The starting design is a 65-residue minibinder that lays two helices against a GGDEF domain-containing protein from Mumia.

Target sequence: MTHIEDPLHRPDRRQASPASDGSEGLFGVPIRRLDALGETLASGGDLAGVAVELGATAATDGIGWSELLRDVEDVCRGVSGSLPPYELVREMSIAWTEAVLQHAHTLSCEDPLTGLATPAHLRTRLDEAYRVAEREGYDAGSRWVFVVAELPAGGGPEAGLLRSLSMLALSETMRTCFDADETIARVGERRAVTLVERESGTDRFGALKDLLDAAVDLPQVRLWVEGLPRGSESASRLLDELSR

Starting binder: HSRDRDGRSDEDERRERRERKRMKKMLERFLPYLKRRYKNTDSPTSKYFLGQLIEFAESMIEFLS

The two are predicted to dock like this:
Amino acid sequence: MTHIEDPLHRPDRRQASPASDGSEGLFGVPIRRLDALGETLASGGDLAGVAVELGATAATDGIGWSELLRDVEDVCRGVSGSLPPYELVREMSIAWTEAVLQHAHTLSCEDPLTGLATPAHLRTRLDEAYRVAEREGYDAGSRWVFVVAELPAGGGPEAGLLRSLSMLALSETMRTCFDADETIARVGERRAVTLVERESGTDRFGALKDLLDAAVDLPQVRLWVEGLPRGSESASRLLDELSR
Amino acid sequence: HSRDRDGRSDEDERRERRERKRMKKMLERFLPYLKRRYKNTDSPTSKYFLGQLIEFAESMIEFLS
């Protein structure tokens, strides 16, 4: 793949020559970071800190995982004659995915992994529901509820990645059950909330629970209905609490 | 207290094998969800991001194999 027709591309050293320059047009991880990896491997030093820095900075620089892994494999082959140690790749992968996920959140009006609404969007829908209820003279809590789904708190180095992937699966299931244009929002790393009419939430809660209980791919999901208070300000505080 | 391969104990090697299997199984489990989301989204931002995660999962599964 690196060589489809590479008359345009030279070796990484802009010139197959020793002299260097001030410009870095290289693909992949900058050579300075790979030098640190090589030195740590040669000295038998601790790889965890180097791994975290490699993964996070590669992600921040827009370097894809396959390219990062390939560069690391080349260094490990050159220094140690072997594949990268699993600990190095694991820590690097955790740091890379965390940084990619964080960057995506800064660029999107919705959760880019799941497509779920943001807390801000849900709050707008909530405010609208309370304004309509006031105008029409009924209690918003008599018409609307939240259906809340929460993933377990995980431990260990892969907990963040597992939680993100589990949220993706959870969101798919919730969209299956709430497919009538309900607002489904990700309000935290472990929590998704649907604003739904009380009758619909009651009717669909059992189906959602059955699907979640049958889902072998999801950890155990806590599911409940949260009643909405009479006042809009109290509802806003409830949403703040759910988002923690 | 014996040393095998680079001074690691048999317990360390068994722990690593379990961790590799667990990571591989996790990625294999969720790869179909990533692909379905990719297919079903019209958002260019989401397609780009999901594409990066699909590539990550496939590459990592291969590394762990």
């Amino acid at each position: 793949m690196t060589h489809i027709e590479d008359p345009l591309h030279r070796p990484d050293r802009r010139q197959a020559s020793p002299a260097s320059d001030g410009s870095e047009g290289l693909f992949g991880v900058p050579i300075r970071r790979l030098d640190a990896l090589g030195e740590t491997l040669a000295s038998g030093g601790d790889l965890a800190g180097v791994a975290v820095e490699l993964g996070a900075t590669a992600a921040t620089d827009g370097i894809g995982w396959s390219e990062l892994l390939r560069d690391v494999e080349d260094v490990c082959r050159g220094v140690s004659g072997s594949l990268p140690p699993y600990e190095l790749v694991r820590e690097m992968s955790i740091a890379w995915t965390e940084a990619v996920l964080q960057h995506a959140h800064t660029l999107s009006c919705e959760d880019p992994l799941t497509g779920l609404a943001t807390p801000a969007h849900l709050r707008t829908r909530l405010d609208e529901a309370y304004r309509v209820a006031e105008r029409e003279g009924y209690d918003a809590g008599s018409r609307w509820v939240f259906v809340v789904a929460e993933l377990p708190a995980g431990g260990g180095p892969e907990a963040g990645l597992l939680r993100s992937l589990s949220m993706l699966a959870l969101s798919e299931t919730m969209r299956t059950c709430f497919d009538a244009d309900e607002t489904i929002a990700r309000v935290g790393e472990r929590r998704a909330v649907t604003l739904v009419e009380r009758e619909s939430g009651t009717d669909r809660f059992g189906a959602l629970k059955d699907l979640l209980d049958a889902a072998v791919d999801l950890p155990q999901v806590r599911l409940w209905v949260e009643g909405l208070p009479r006042g809009s300000e109290s509802a806003s505080r409830l949403l703040d609490e759910l988002s923690r | 207290h014996s040393r095998d391969r680079d001074g690691r104990s048999d317990e360390d090697e068994r722990r690593e094998r379990r961790e590799r299997k667990r990571m591989k199984k996790m990625l294999e489990r969720f790869l179909p969800y990533l692909k379905r989301r990719y297919k079903n989204t019209d958002s260019p931002t989401s397609k780009y991001f999901l594409g990066q995660l699909i590539e990550f999962a496939e590459s990592m599964i291969e590394f762990l194999s």

The binder's first helix runs from the target's Tyr86 along the stretch from Leu161 to Glu172. Its second helix covers target residues Trp65, Val89, Trp96 and Val100 and reaches the loop around Pro112. All structures and binding changes here are a computational model's predictions, not experimental observations. Each design alters the binder and is compared with the reference, the best design so far.

## Design 1: positions 30 and 63

What happens with leucine in place of Phe30 and isoleucine in place of Phe63? Phe30 lies against the target's Leu162, Leu165, Ser166, Ala169 and Asp217, and Phe63 against its Leu69 and Val89.

Result: The design ranks about level, so the reference stays. Leu30 meets target Leu165 and Leu168, while Ile63 keeps Leu69. Smaller hydrophobic side chains seem tolerable in this combination.

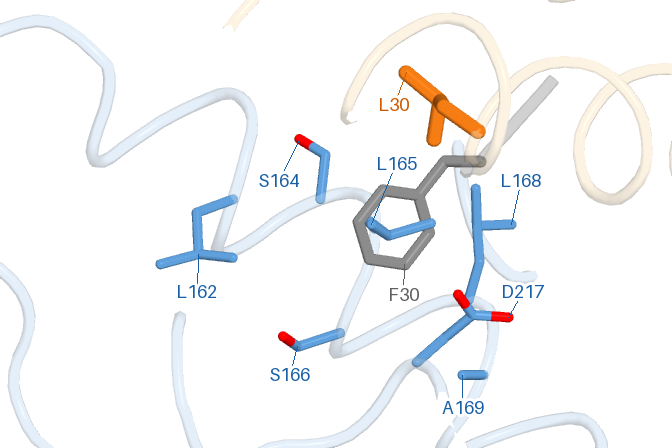
Leucine in place of Phe30 near target Leu165 and Leu168, with the old side chain gray, the new one orange and target residues blue. These views use one predicted model apiece and draw its polar contacts as dashes; a bond that most other predictions lack is treated as absent in the text.

## Design 2: position 53

Leu53 only grazes the target's Trp96, Thr97, Leu101 and Leu113. What does methionine in its place do?

Result: It is predicted to strengthen binding, and this becomes the reference. Met53 settles against target Thr97, probably because its flexible, unbranched chain reaches a surface that leucine fits poorly.

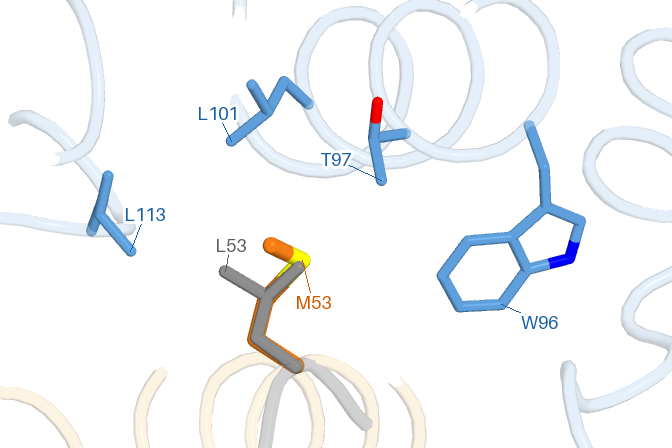
Methionine in place of Leu53, with target Trp96, Thr97, Leu101 and Leu113.

## Design 3: positions 37 and 48

How does the binder fare with methionine in place of Arg37 and histidine in place of Tyr48? Arg37 forms a salt bridge with target Glu110, hydrogen-bonds to the Thr114 backbone and touches Leu168, though it lies near the like-charged Arg175. Tyr48 has no lasting target contact.

Result: Predicted affinity decreases. Met37 touches target Thr114 and Leu168 but loses the polar bonds, a plausible cause. His48 makes no steady contact, yet could also contribute.

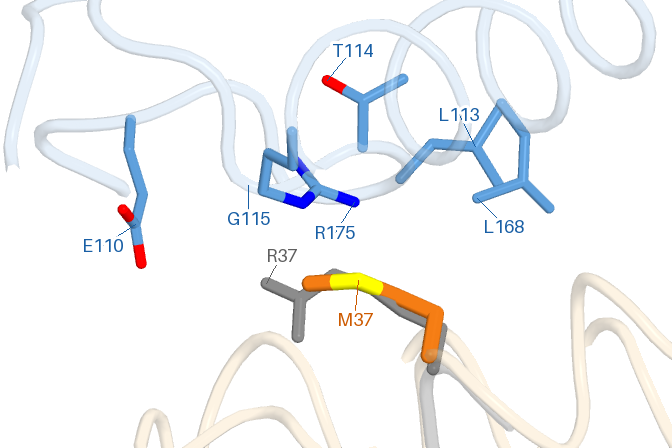
Methionine in place of Arg37, with target Glu110, Thr114, Leu168 and Arg175.

## Design 4: positions 16 and 49

Glu16 rests on the target's Tyr86, and Phe49 on its Val100 and Ala104. What follows from glutamine in place of Glu16 and arginine in place of Phe49?

Result: The design ranks higher, and both replacements carry forward. Gln16 stays on target Tyr86 and Arg49 reaches Pro112. The binder's Gln52 and Met53 gain target Val100 and Leu101, respectively, although Arg37 loses its salt bridge. Closer packing along the second helix may explain the gain, but neither replacement is tested alone.

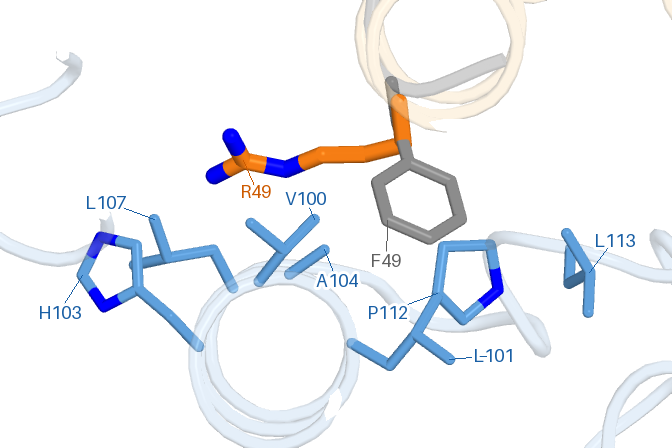
Arginine in place of Phe49, with target Val100, Ala104 and Pro112.

## Design 5: position 34

Leu34 sits against the target's Leu165 and Leu168. What is the effect of phenylalanine in its place?

Result: This is expected to be a weaker binder. Phe34 adds target Ala169, but the binder shifts, and its Tyr33 loses contact with target Leu168 and Glu172 and its hydrogen bond to Asp217. The larger ring probably crowds its neighbor out of position.

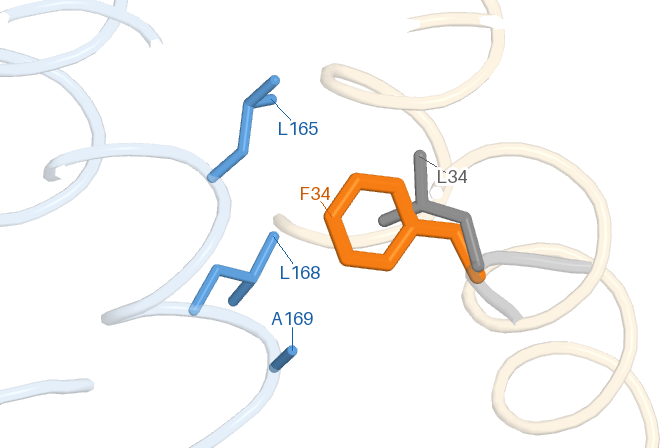
Phenylalanine in place of Leu34 near target Leu165, Leu168 and Ala169, with the old binder laid onto the new pose.

## Design 6: position 29

In the reference, Arg29 touches the target's Asp217 and forms a salt bridge with it. How does lysine in place of Arg29 compare?

Result: Predicted binding is essentially unchanged, and the reference stays. Lys29 touches Asp217 without the salt bridge, suggesting that this ion pair adds little.

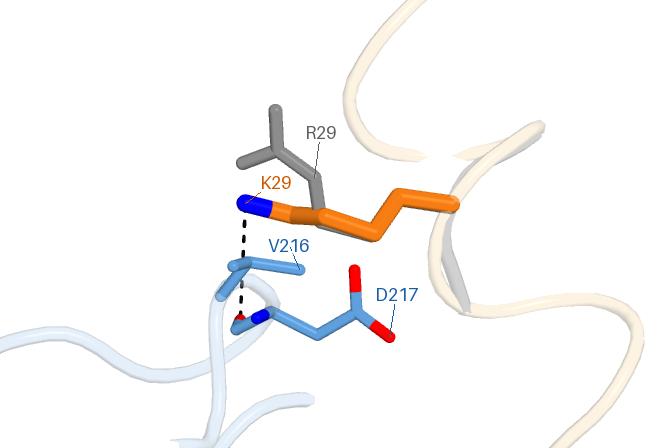
Lysine in place of Arg29, with target Val216 and Asp217.

## Design 7: position 52

Gln52 leans on the target's Val100. What does leucine in its place bring?

Result: It brings a predicted loss. Leu52 touches target Trp96 as well as Val100, while the binder's Arg36 stops packing against target Glu172. These changes do not clearly explain the outcome.

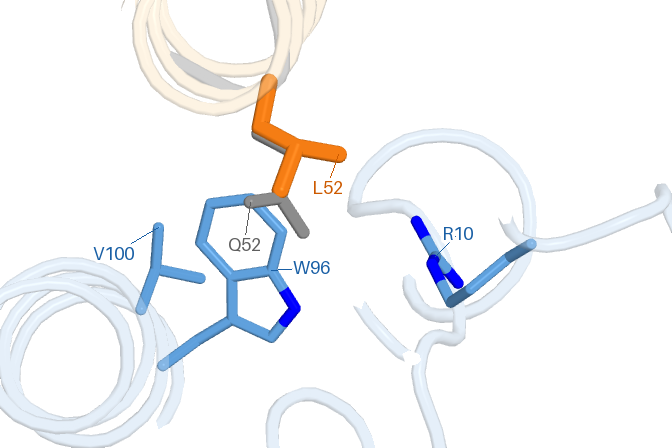
Leucine in place of Gln52, with target Trp96 and Val100.

## Design 8: positions 16 and 37

What about lysine in place of Gln16 and methionine in place of Arg37? Gln16 touches target Tyr86, while Arg37 hydrogen-bonds to the target's Thr114 backbone and touches Leu168.

Result: The design ranks far lower. The binder shifts, leaving Lys16 just brushing target Glu87 and moving Met37 to Ala169 and Glu172. Both designs with Met37 lose ground, so arginine may help anchor the helix, though each includes a second replacement.

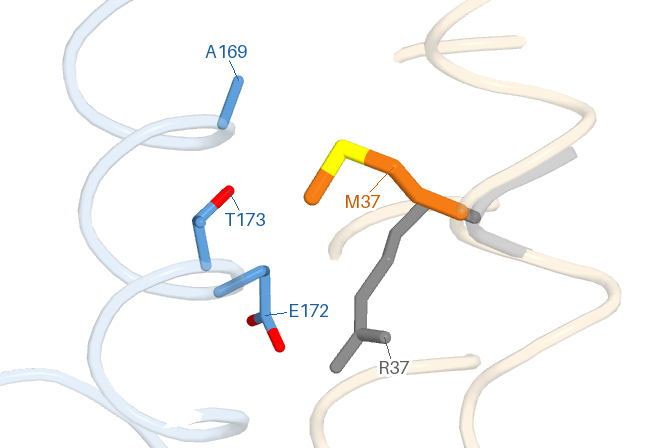
Methionine in place of Arg37 near target Ala169 and Glu172, with the old binder laid onto the new pose.

## Design 9: positions 19 and 56

Glu19 forms a salt bridge with the target's Arg90, and Phe56 nestles among its Trp65, Ser93, Trp96, Thr97 and Leu161. What comes of leucine in place of Glu19 and valine in place of Phe56?

Result: Predicted affinity decreases sharply, and the binder cannot be placed with confidence. Valine is probably too small for the aromatic ring's pocket, and leucine cannot form a salt bridge. Either could be responsible.

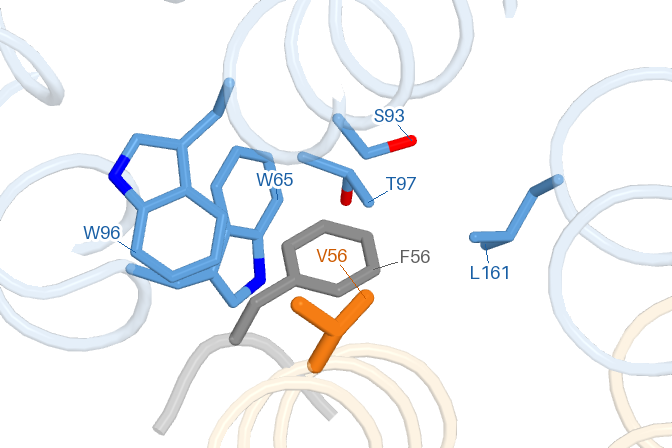
Valine in place of Phe56, with target Trp65, Ser93, Trp96, Thr97 and Leu161.

## Design 10: position 33

Tyr33 covers the target's Leu168, Ala169 and Glu172 and hydrogen-bonds to Asp217. How does lysine in its place fare?

Result: It is predicted to weaken binding greatly. Lys33 forms salt bridges with target Glu172 and Asp217 and still touches Leu168 and Ala169. Ion pairs apparently cannot substitute for tyrosine's broad ring and hydroxyl, perhaps because charged groups must shed water to form them.

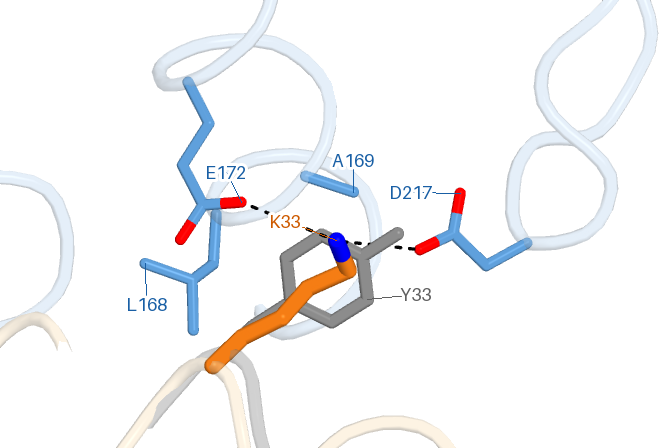
Lysine in place of Tyr33, with target Leu168, Ala169, Glu172 and Asp217.

## Design 11: positions 50 and 63

What happens with valine in place of Leu50 and asparagine in place of Phe63? Leu50 touches target Leu113, and Phe63 lies against target Leu69, Pro84 and Val89.

Result: A predicted gain makes this the reference. Val50 keeps target Leu113 and Asn63 keeps Leu69, while the binder's Arg37 moves its backbone hydrogen bond from target Thr114 to Leu113. Smaller side chains may let the helix seat better, though the contacts do not show which replacement helps.

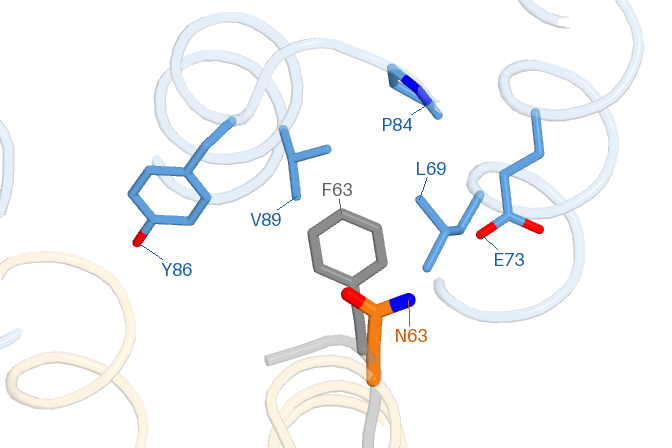
Asparagine in place of Phe63, with target Leu69, Pro84 and Val89.

## Design 12: positions 29 and 30

Arg29 touches target Asp217, and Phe30 spans the target's Leu162, Leu165, Ser166, Ala169 and Asp217. What do lysine in place of Arg29 and isoleucine in place of Phe30 do?

Result: This is expected to be a much weaker binder. Lys29 keeps target Asp217, but Ile30 reaches only Leu165, and the binder's Tyr33 loses Asp217. Lysine alone was neutral earlier, so suspicion falls on isoleucine. Since Leu30 was tolerated in Design 1, branching next to the backbone may be the problem.

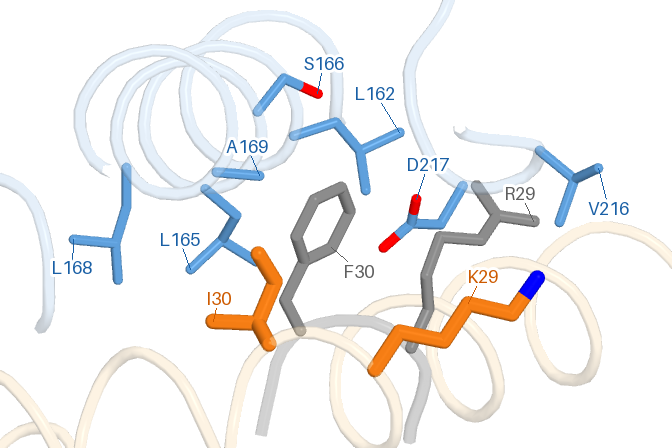
Isoleucine in place of Phe30 and lysine in place of Arg29, with target Leu162, Leu165, Ala169 and Asp217.

## Design 13: positions 47 and 60

How does the binder respond to glutamate in place of both Lys47 and Met60? Lys47 has no steady target contact, whereas Met60 rests on target Trp65 and Val89.

Result: The design ranks lower. Glu47 likewise makes no steady contact. Glu60 hydrogen-bonds to target Trp65 but leaves Val89, and the binder's Phe56 loses target Leu161. A charge on this hydrophobic patch is the likelier cause.

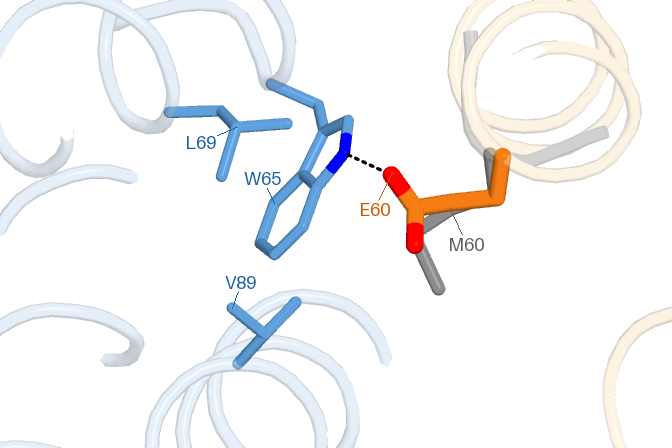
Glutamate in place of Met60, with target Trp65, Leu69 and Val89.

## Design 14: positions 33 and 56

Tyr33 lies across target Leu168 and Ala169 and bonds to Asp217, while Phe56 sits between target Trp65 and Trp96. What follows from methionine in place of Tyr33 and isoleucine in place of Phe56?

Result: The predicted loss is large, and no reliable binding arrangement emerges. Hydrophobic character alone seems unable to stand in for these rings, though their separate contributions are unknown.

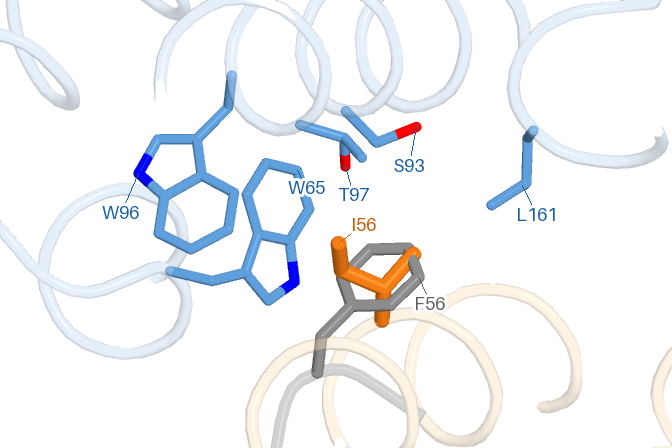
Isoleucine in place of Phe56, with target Trp65, Trp96, Thr97 and Leu161.

## Design 15: positions 27 and 63

What is the effect of phenylalanine in place of Leu27 and tyrosine in place of Asn63? Leu27 skims target Leu165, and Asn63 touches target Leu69.

Result: Predicted affinity decreases steeply. Phe27 meets target Leu161 and Leu165, while Tyr63 touches Val89 and hydrogen-bonds to the Pro84 backbone. Elsewhere, the binder's Ser46 and Gln52 lose their links to target Pro112 and Val100. The added bulk may disturb how the second helix sits.

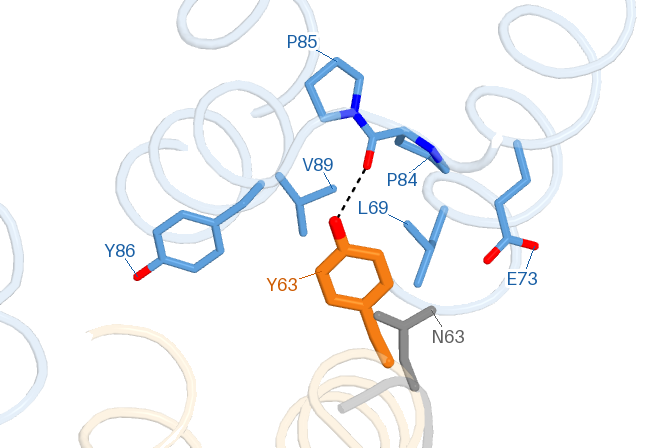
Tyrosine in place of Asn63, with target Leu69, Pro84 and Val89.

## Design 16: positions 48 and 49

Tyr48 has no regular target partner, while Arg49 hydrogen-bonds to the target's Val100 backbone and touches Pro112. What about methionine in place of Tyr48 and tyrosine in place of Arg49?

Result: The pair is predicted to weaken binding. Met48 finds no partner either. Tyr49 spreads over target Val100, His103, Ala104 and Pro112 without the hydrogen bond, and the binder's Gln52 and Met53 lose Val100. As with the original phenylalanine, a ring here may keep neighbors off the target.

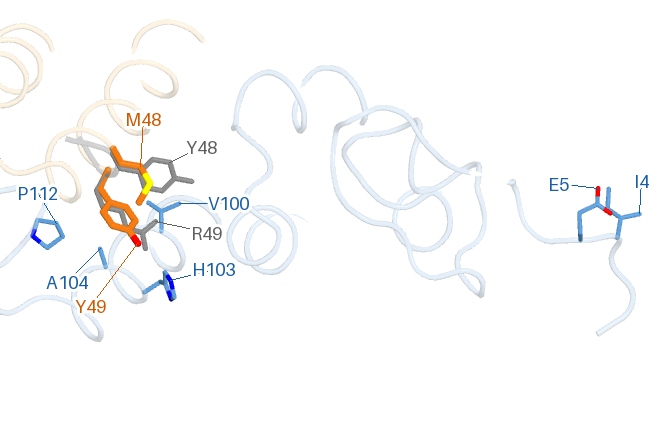
Methionine in place of Tyr48 and tyrosine in place of Arg49, with target Val100, His103, Ala104 and Pro112.

## Design 17: position 36

Arg36 lies against the target's Glu172 and forms a salt bridge with it. How does threonine in place of Arg36 compare?

Result: The design ranks lower. Thr36 hardly reaches Glu172, so the loss probably reflects arginine's missing length and charge.

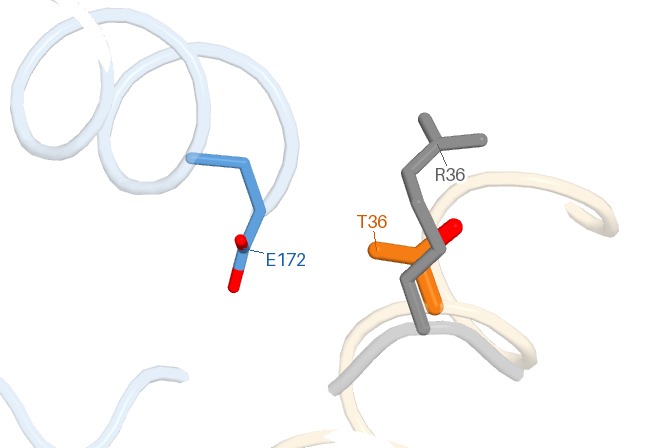
Threonine in place of Arg36, with target Glu172.

## Design 18: positions 33 and 38

What happens with proline in place of Tyr33 and tryptophan in place of Tyr38? Tyr33 touches target Leu168, Ala169, Glu172 and Asp217, while Tyr38 has no stable target contact.

Result: This is expected to be a weaker binder. Pro33 keeps only target Leu168, and Trp38 finds no steady partner. Losing the ring and its hydrogen bond probably matters, and proline can also distort a helix.

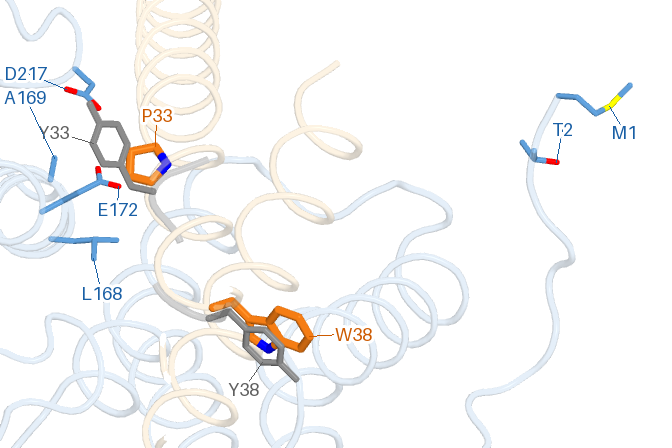
Proline in place of Tyr33 and tryptophan in place of Tyr38, with target Leu168, Ala169, Glu172 and Asp217.

## What the predictions favor

Design 11 is the best overall. It carries Gln16, Arg49, Val50, Met53 and Asn63, ranks far higher than the start and has a confidently predicted interface.

Final binder: HSRDRDGRSDEDERRQRRERKRMKKMLERFLPYLKRRYKNTDSPTSKYRVGQMIEFAESMIENLS

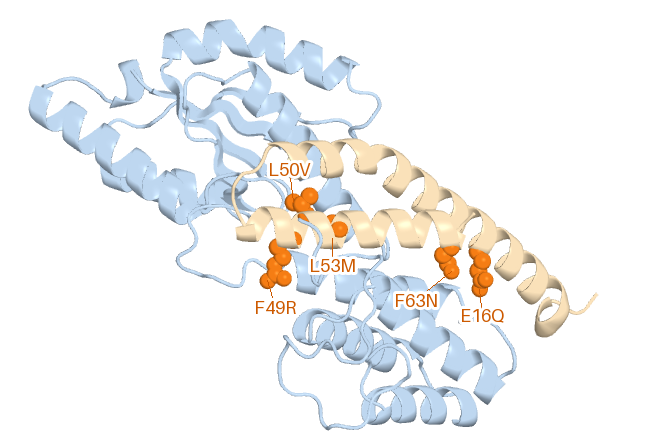
The final complex, with the target pale blue, the binder pale orange and side chains that differ from the start as orange spheres.

On the binder's first helix, the predictions favor tyrosine at 33, covering target Leu168 and Ala169 and bonding to Asp217. Beside it they favor leucine at 34 and phenylalanine at 30, where leucine may also serve. Arginine suits 36, opposite target Glu172, and probably 37, against the target backbone at Leu113 and Thr114.

On the second helix, they favor methionine at 53 against target Thr97 and glutamine over leucine at 52. Paired replacements also point to phenylalanine at 56 between the target's tryptophans, methionine at 60, arginine at 49 and compact residues at 50 and 63.

The predictions argue against losing the rings at binder positions 33 and 56, isoleucine at 30, a negative charge at 60, and added bulk at 34 or at 27 and 63 together. Extra contacts or salt bridges often accompany a predicted loss, so this target appears to want side chains that fit without displacing their neighbors.